Redesigning a minibinder against a bacterial MaoC-like domain-containing protein

The binder covers a varied surface on this MaoC-like domain-containing protein: an exposed, lysine-rich strand edge, a hydrophobic patch on the neighbouring helices, and polar loops alongside.

Target sequence: MKLDLKQLVMYAGASQDFNEIHYNFDVAKKAGFSRPIVHGMLTMALCIKEALKNLNAKPQDIKKVKARFINPILLEEDINFEIKEESPDKKIVIVICKKENGETATECKVELK

Starting binder, 63 residues: MKIQLTKEQAQRALLFIIYHAPPDPTGEEFELSLDLETGEVTAEGDEESLEKVKAFLRAVISQ

Computed backbone of the complex, before any changes:
């Protein structure tokens, strides 16, 4: 999956987080990135949604969630989600959002009630 | 950092993260945990990120 500039601008508006690193190419380059970076909280939201889909569950079923934000995702980067089931009763999963180069961007552990 | 919420407040925070696009506290490596049974929120990271999480949680509490 890829996140485009329109999605990042819409997220900035919705979140009221107008840190320009998320949509301004010159600001991103000045900060050391080849292009704008995705909001970490957007990535966490995506990871939680992937976990709920895998668990066939709803947000109300969640007991605990923990996210680690490790590396930023670049604009238009092709990302994927890897799911690890941590318990035999299928109540705990770890969702790993992987960057195009194979590095981990965000690791999100979701535990059901 | 630990912040204690009610179960209802913690559920609202979770839904806000999933659907309502909270401000992004993550400038560097950051960790965020929500326990929906206890209402406990834990966060680890630099001071700027932690202050953004506090502001987010204050907004959730005031609703």
């Amino acid at each position: 999956m890829k996140l485009d500039l329109k999605q990042l601008v819409m997220y900035a508006g919705a979140s009221q987080d107008f840190n320009e690193i998320h949509y301004n190419f010159d600001v991103a380059k000045k900060a050391g990135f080849s292009r704008p970076i995705v909001h970490g909280m957007l990535t966490m939201a995506l990871c939680i949604k992937e976990a709920l889909k895998n668990l066939n569950a709803k947000p109300q079923d969640i007991k605990k969630v923990k996210a680690r934000f490790i590396n930023p995702i670049l604009l238009e980067e092709d990302i994927n989600f890897e799911i690890k089931e941590e318990s035999p009763d299928k109540k705990i999963v770890i969702v790993i959002c992987k960057k195009e180069n194979g590095e981990t961007a965000t690791e999100c552990k979701v535990e059901l009630k | 950092m630990k912040i204690q919420l009610t179960k209802e407040q913690a559920q609202r925070a979770l839904l806000f993260i999933i659907y309502h696009a909270p401000p992004d506290p993550t400038g560097e490596e950051f960790e965020l945990s929500l326990d929906l049974e206890t209402g406990e929120v834990t966060a680890e990271g630099d001071e700027e990120s932690l202050e953004k999480v506090k502001a987010f949680l204050r907004a959730v509490i005031s609703q």

At the start, the binder's second strand and the loop after it pair with the target backbone from Lys63 to Phe69. Its first helix rests against target Met41, Met44, Ile48 and Ile62, and the intervening loop reaches target Asp17 and Gly40. All structures here are computed models, and all binding outcomes are predicted from them rather than measured. Each variant is compared with its parent, the best design so far.

1. With His20Gly and Ser33Ala applied, binding is predicted to improve, and both changes are carried forward. Position 20 only grazes the target before and after. Ala33 still lies against target Lys66 but gives up serine's hydrogen bond to the target's Val65 backbone. Elsewhere, binder Tyr19 gains contact with target Pro59, while binder Glu37 loses its salt bridge to target Lys63. These exchanges do not clearly explain the gain.

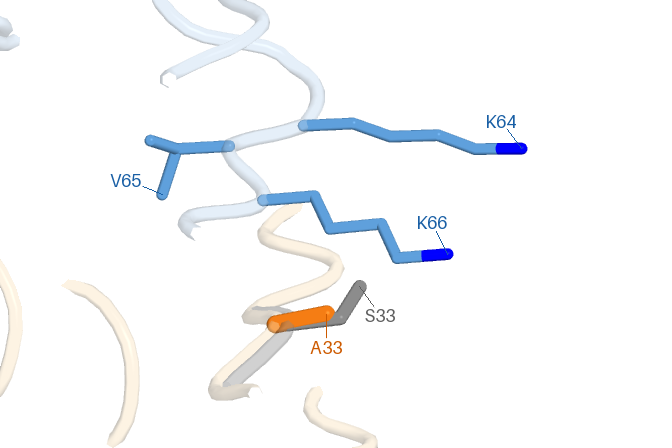
Ser33Ala is shown with the old side chain in gray, the new one in orange, and target Lys64, Val65 and Lys66 in blue. These views use one predicted model apiece and draw its polar contacts as dashes; a bond that most other predictions lack is treated as absent in the text.

2. Leu15Met with Leu34Glu gives a binder predicted to be far looser than the parent. In the parent, Leu15 touches target Pro59, and Leu34 both pairs with and leans on target Val65. The variant cannot be placed reliably, so its contacts are unknown. Putting a charge in a hydrophobic strand position is a plausible cause, though the methionine may contribute.

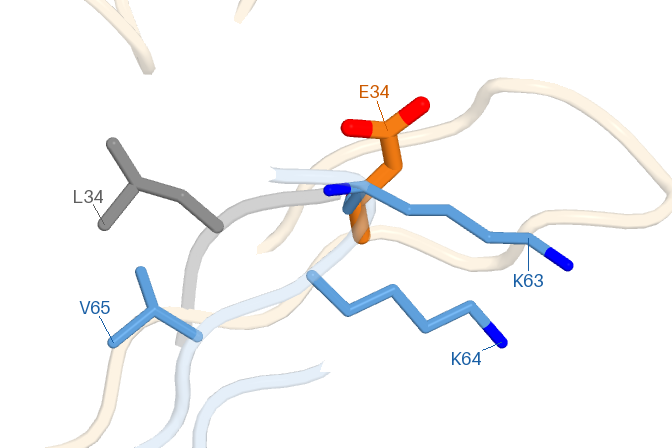
Leu34Glu is overlaid on the parent's pose beside target Lys63, Lys64 and Val65.

3. Ile18Met, Pro22Leu and Glu37Arg are together expected to weaken the complex. Met18 keeps the helix against target Ile48 and Pro59 and reaches Leu52, while Leu22 adds a backbone hydrogen bond to target Tyr11. However, Arg37 brings positive charge close to target Lys63, and binder Leu15 and Leu34 lose their packing. Repulsion and a poorer fit may outweigh the additions.

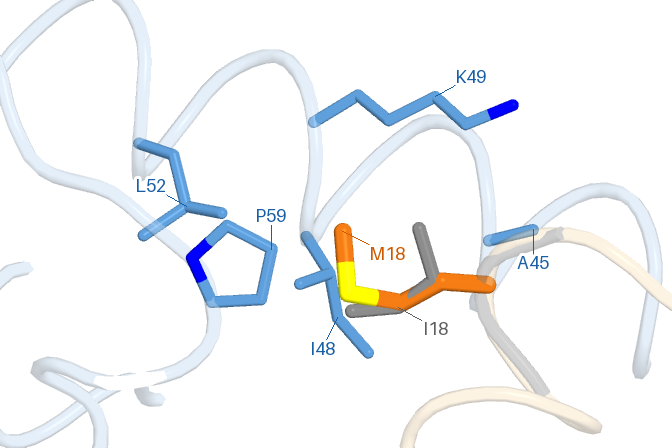
Ile18Met is shown among target Ala45, Ile48, Lys49, Leu52 and Pro59.

4. Against the target, the form with Pro22Ala, Ala33Thr and Leu36Glu is predicted to perform far worse than the parent. Ala22 adds a backbone hydrogen bond to target Tyr11, and Thr33 reaches target Lys64. Just beyond the strand, Glu36 forms a salt bridge with target Lys113 but abandons leucine's contact with target Ile62. An exposed charge pair may be poor compensation for hydrophobic packing.

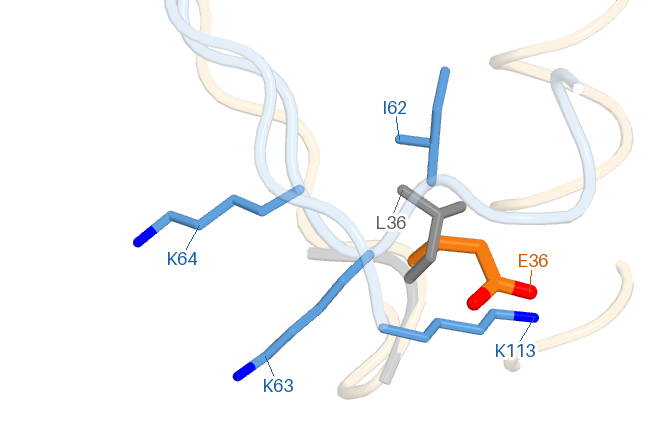
Leu36Glu appears beside target Ile62, Lys63, Lys64 and Lys113.

5. If Glu28Tyr and Phe56Trp are introduced, binding is expected to improve, so this variant becomes the parent. Glu28 has no steady partner, whereas Tyr28 lies against target Ile70, Asn71 and Pro72. Trp56, in the second helix, only brushes target Met41, and binder Lys52 gains a salt bridge to target Asp17. A broad ring covering fresh surface is an appealing explanation, but neither change is tested alone.

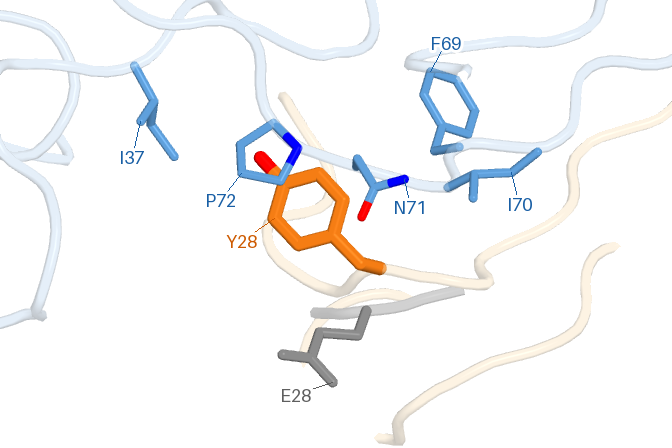
Glu28Tyr is drawn with target Ile37, Phe69, Ile70, Asn71 and Pro72.

6. With Glu29Gln, Leu32Ile and Glu37Asp applied, predicted binding is maintained, and the parent stays. Gln29 keeps the backbone hydrogen bond to target Phe69. Ile32 preserves strand pairing and contact with target Met44, though not Met41. Asp37 retains the salt bridge to target Lys63, which has reappeared in this parent. Similar side chains seem to do similar work here.

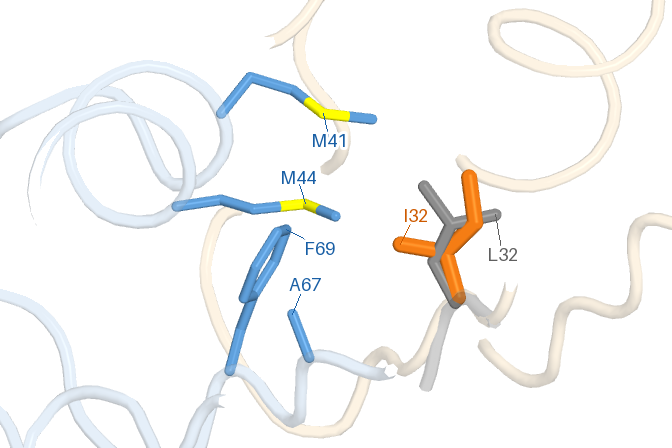
Leu32Ile is shown with target Met41, Met44, Ala67 and Phe69.

7. Leu14Met with Asp24Tyr yields a binder modelled as looser than the parent. Met14, in the first helix, keeps target Ile62 and adds Val65. In the loop, Asp24 hydrogen-bonds to the backbone of target Gly40 and Met41, while Tyr24 merely rests against them. A small carboxylate suits exposed backbone amides, so losing those bonds probably costs more than the ring returns.

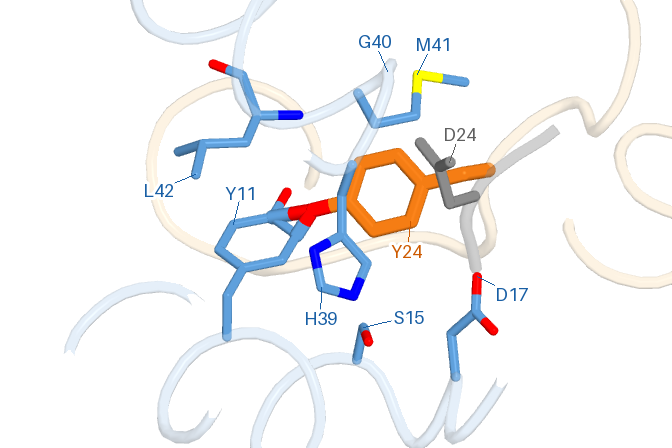
Asp24Tyr is shown near target Asp17, His39, Gly40 and Met41.

8. Pro22Ala, Thr26Asp and Glu29Pro are expected to strengthen the complex, and all three loop changes are kept. Ala22 stays against target Met41 and adds a backbone hydrogen bond to target Tyr11; unlike proline, alanine has an amide hydrogen to donate. Where Thr26 only grazes target Asn19, Asp26 hydrogen-bonds to it and to target His22, despite the like charge of target Asp17 nearby. Pro29 loses a backbone bond to target Phe69 but may stiffen the loop. The presence of Pro22Ala here suggests that variant 4 suffers from its other changes.

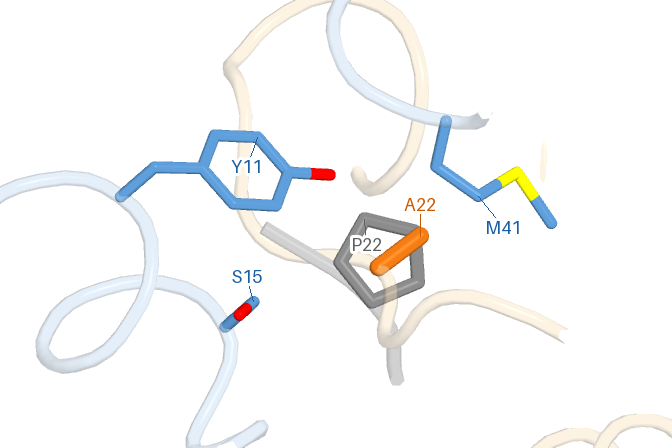
Pro22Ala appears with target Tyr11, Ser15 and Met41.

9. The Ala33Leu and Asp35Tyr form is predicted to perform on a par with the parent and is not kept. Leu33 touches target Lys64 as well as Lys66, and Tyr35 lies against target Lys64 just as the aspartate does. Both strand positions face flexible lysines, where extra bulk appears to earn little.

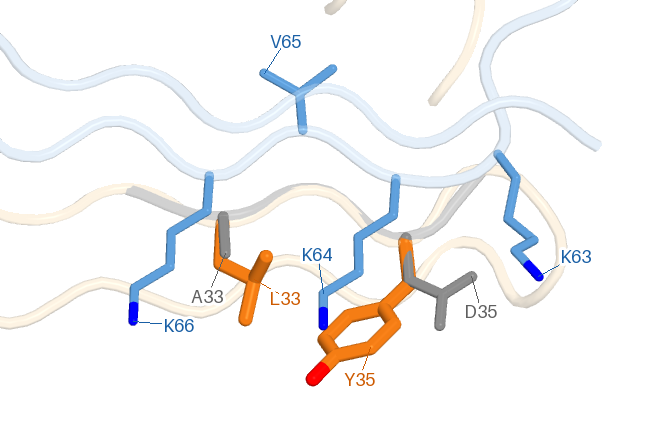
Ala33Leu and Asp35Tyr are drawn along target Lys63, Lys64, Val65 and Lys66.

10. If Ala21Pro, Leu32Phe and Glu37Asp are introduced, predicted binding weakens sharply. Pro21 sits more closely on target Ala14 and Ser15, and Asp37 still touches target Lys63. Phe32 keeps target Met44 but loses Met41. Binder Asp26 also loses its bond to target His22, and binder Glu31 its salt bridge to target Lys66. Since variant 6 tolerates both Asp37 and that lost methionine contact, suspicion falls on the ring's bulk or the proline's constraint on the loop.

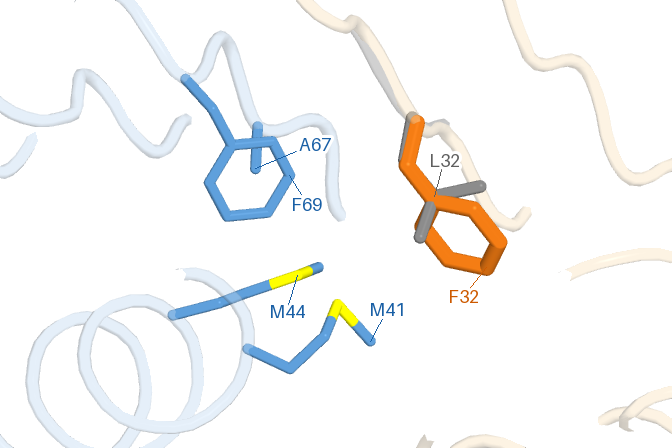
Leu32Phe is shown among target Met41, Met44, Ala67 and Phe69.

11. With Glu31Phe and Leu36Tyr applied, computed binding is greatly reduced. Glu31 lies between target Lys66 and Arg68, a natural place for an acid, and Phe31 loses both the salt bridge to the lysine and contact with the arginine. Tyr36 keeps its backbone bond to target Lys63 and adds Ile62, while binder Leu34 loses its packing against target Val65. The missing charge, the larger ring at 36, or both could be responsible.

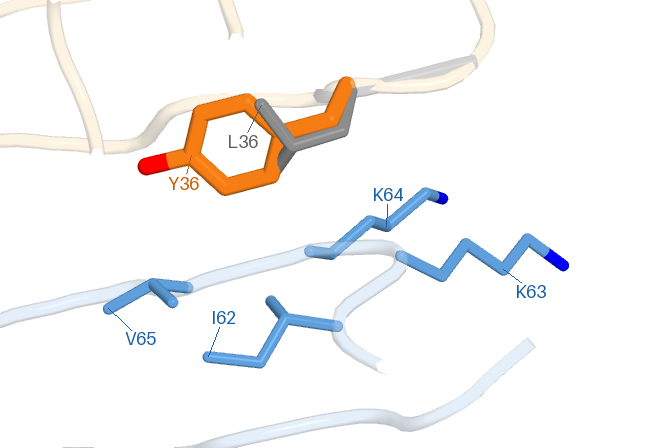
Leu36Tyr appears beside target Ile62, Lys63, Lys64 and Val65.

12. Ala33Pro with Leu36Tyr gives a binder expected to be much looser than the parent. Pro33 still touches target Lys66, and Tyr36 gains target Ile62 and Val65, so added contact is no guarantee of improvement. Proline generally fits poorly within a paired strand. Tyr36, shared with the previous variant, is also suspect, although its effect is not isolated.

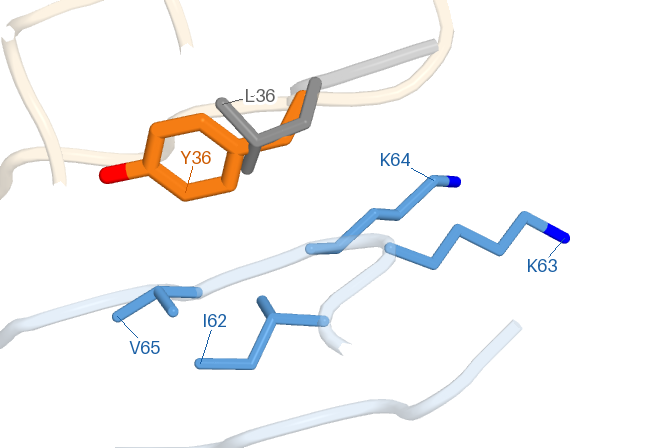
Leu36Tyr is drawn in this variant with target Ile62, Lys63, Lys64 and Val65.

13. Pro23Asp and Asp35Asn are expected to weaken the complex severely. Asn35 preserves the contact with target Lys64. Pro23 rests against target Asp17, whereas Asp23 confronts it with another negative charge. Binder Ala22 and Asp26 also lose their hydrogen bonds to target Tyr11 and His22, respectively, suggesting that repulsion or the loss of proline's rigidity unsettles the loop.

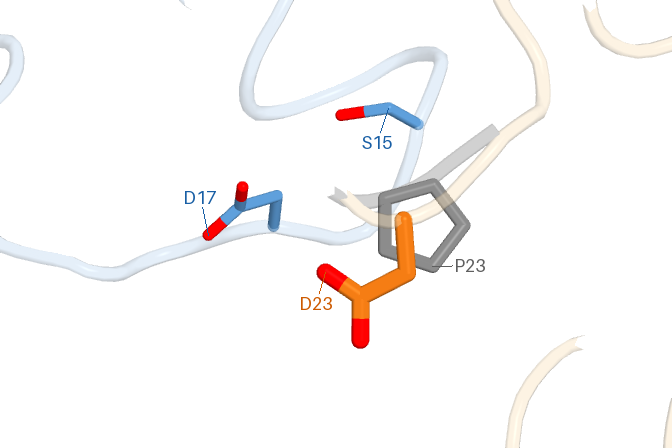
Pro23Asp is shown next to target Ser15 and Asp17.

14. Against the target, the Gly20Trp and Phe30Leu form is modelled as performing about as well as the parent, which stays. Trp20, like the glycine, only skims the target near Ala14. Leu30 retains both backbone pairing and side-chain contact with target Phe69, so an aromatic ring seems dispensable at this strand position.

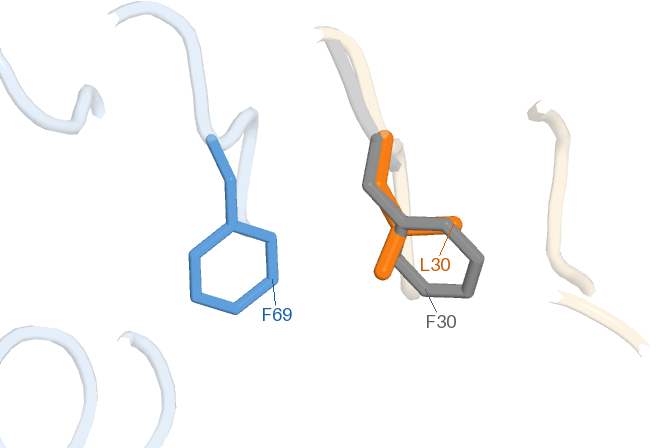
Phe30Leu is drawn beside target Phe69.

15. If Leu14Met and Asp24Tyr are introduced into the current parent, predicted binding weakens, as in variant 7. Met14 now trades target Ile62 for Val65. Tyr24 makes a backbone-to-backbone bond with target Met41 but loses aspartate's bond to target Gly40 and contact with His39. This again fits a preference for aspartate, though the two changes remain entangled.

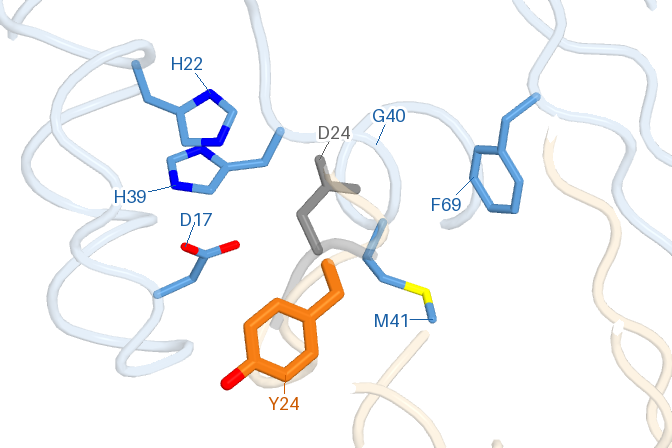
Asp24Tyr appears among target Asp17, His22, His39, Gly40, Met41 and Phe69.

16. With Pro23Glu and Leu36Arg applied, binding is predicted to fall steeply. Glu23 makes only glancing contacts around target Asp17, and the loop's bonds to target Tyr11 and His22 disappear, as they do with Asp23. Arg36 gains hydrogen bonds to the backbone of target Gln60 and Ile62 but approaches the positive target Lys113. A disturbed loop and charge repulsion may both contribute.

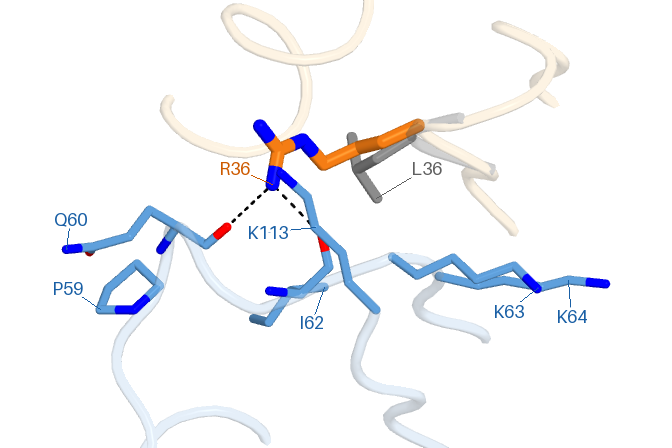
Leu36Arg is shown with target Gln60, Ile62, Lys63 and Lys113.

17. Leu36Val with Glu37His gives a binder predicted to be level with the parent, and neither change is kept. Both new residues still touch target Lys63, and Val36 preserves the backbone bond to it. A compact aliphatic residue thus seems acceptable at 36. Binder Leu34 loses its packing against target Val65 here too, so that loss alone is unlikely to explain the steep drops elsewhere.

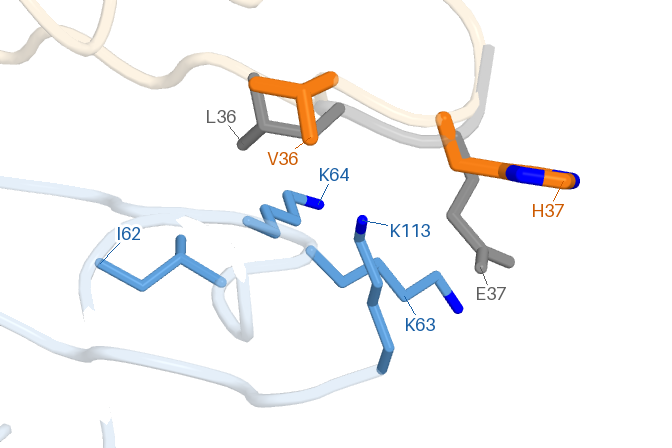
Leu36Val and Glu37His are drawn near target Ile62, Lys63, Lys64 and Lys113.

18. Ala22Ser, Asp35Ile and Glu37Gly are expected to weaken the complex. Ser22 keeps alanine's contacts with target Tyr11 and Met41, and Ile35 still meets target Lys64, but Gly37 scarcely reaches target Lys63. The contacts explain little; removing two acids beside these lysines may reduce the overall electrostatic attraction.

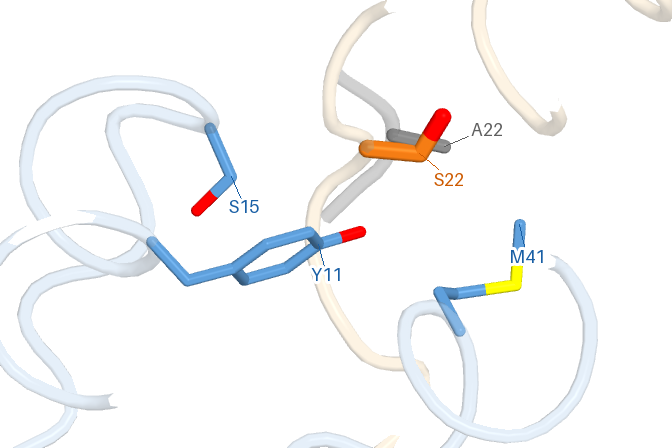
Ala22Ser appears with target Tyr11, Ser15 and Met41.

The best design overall is variant 8, which carries His20Gly, Pro22Ala, Thr26Asp, Glu28Tyr, Glu29Pro, Ser33Ala and Phe56Trp. It is predicted to bind far better than the starting binder, and its interface is modelled with confidence.

Final binder: MKIQLTKEQAQRALLFIIYGAAPDPDGYPFELALDLETGEVTAEGDEESLEKVKAWLRAVISQ

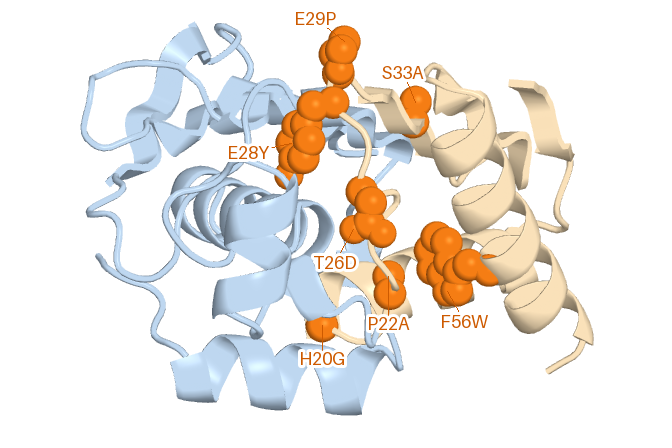
The whole final complex shows the target in pale blue and the binder in pale orange, with side chains that differ from the start as orange spheres.

Because every variant combines changes, the preferences at single positions are inferences. The predictions favor a binder whose Phe30, Leu32, Leu34 and Leu36 pair with the backbone of target Phe69, Ala67, Val65 and Lys63, with an acid at binder position 31 facing target Lys66 and Arg68. Hydrophobic binder residues at 14, 17, 18 and 32 cover the patch around target Met41, Met44, Ile48 and Ile62. In the binder's loop, the favored set is Ala22 for its backbone bond, Pro23 for shape, Asp24 and Asp26 for hydrogen bonds, and Tyr28 to cover target Ile70 to Pro72.

Binder positions 20, 33 and 35 can accept larger side chains without predicted gain. The predictions favor keeping 32, 34 and 36 aliphatic, and avoiding acids at 23, tyrosine at 24, proline at 33, and the removal of several acids facing the target's lysines.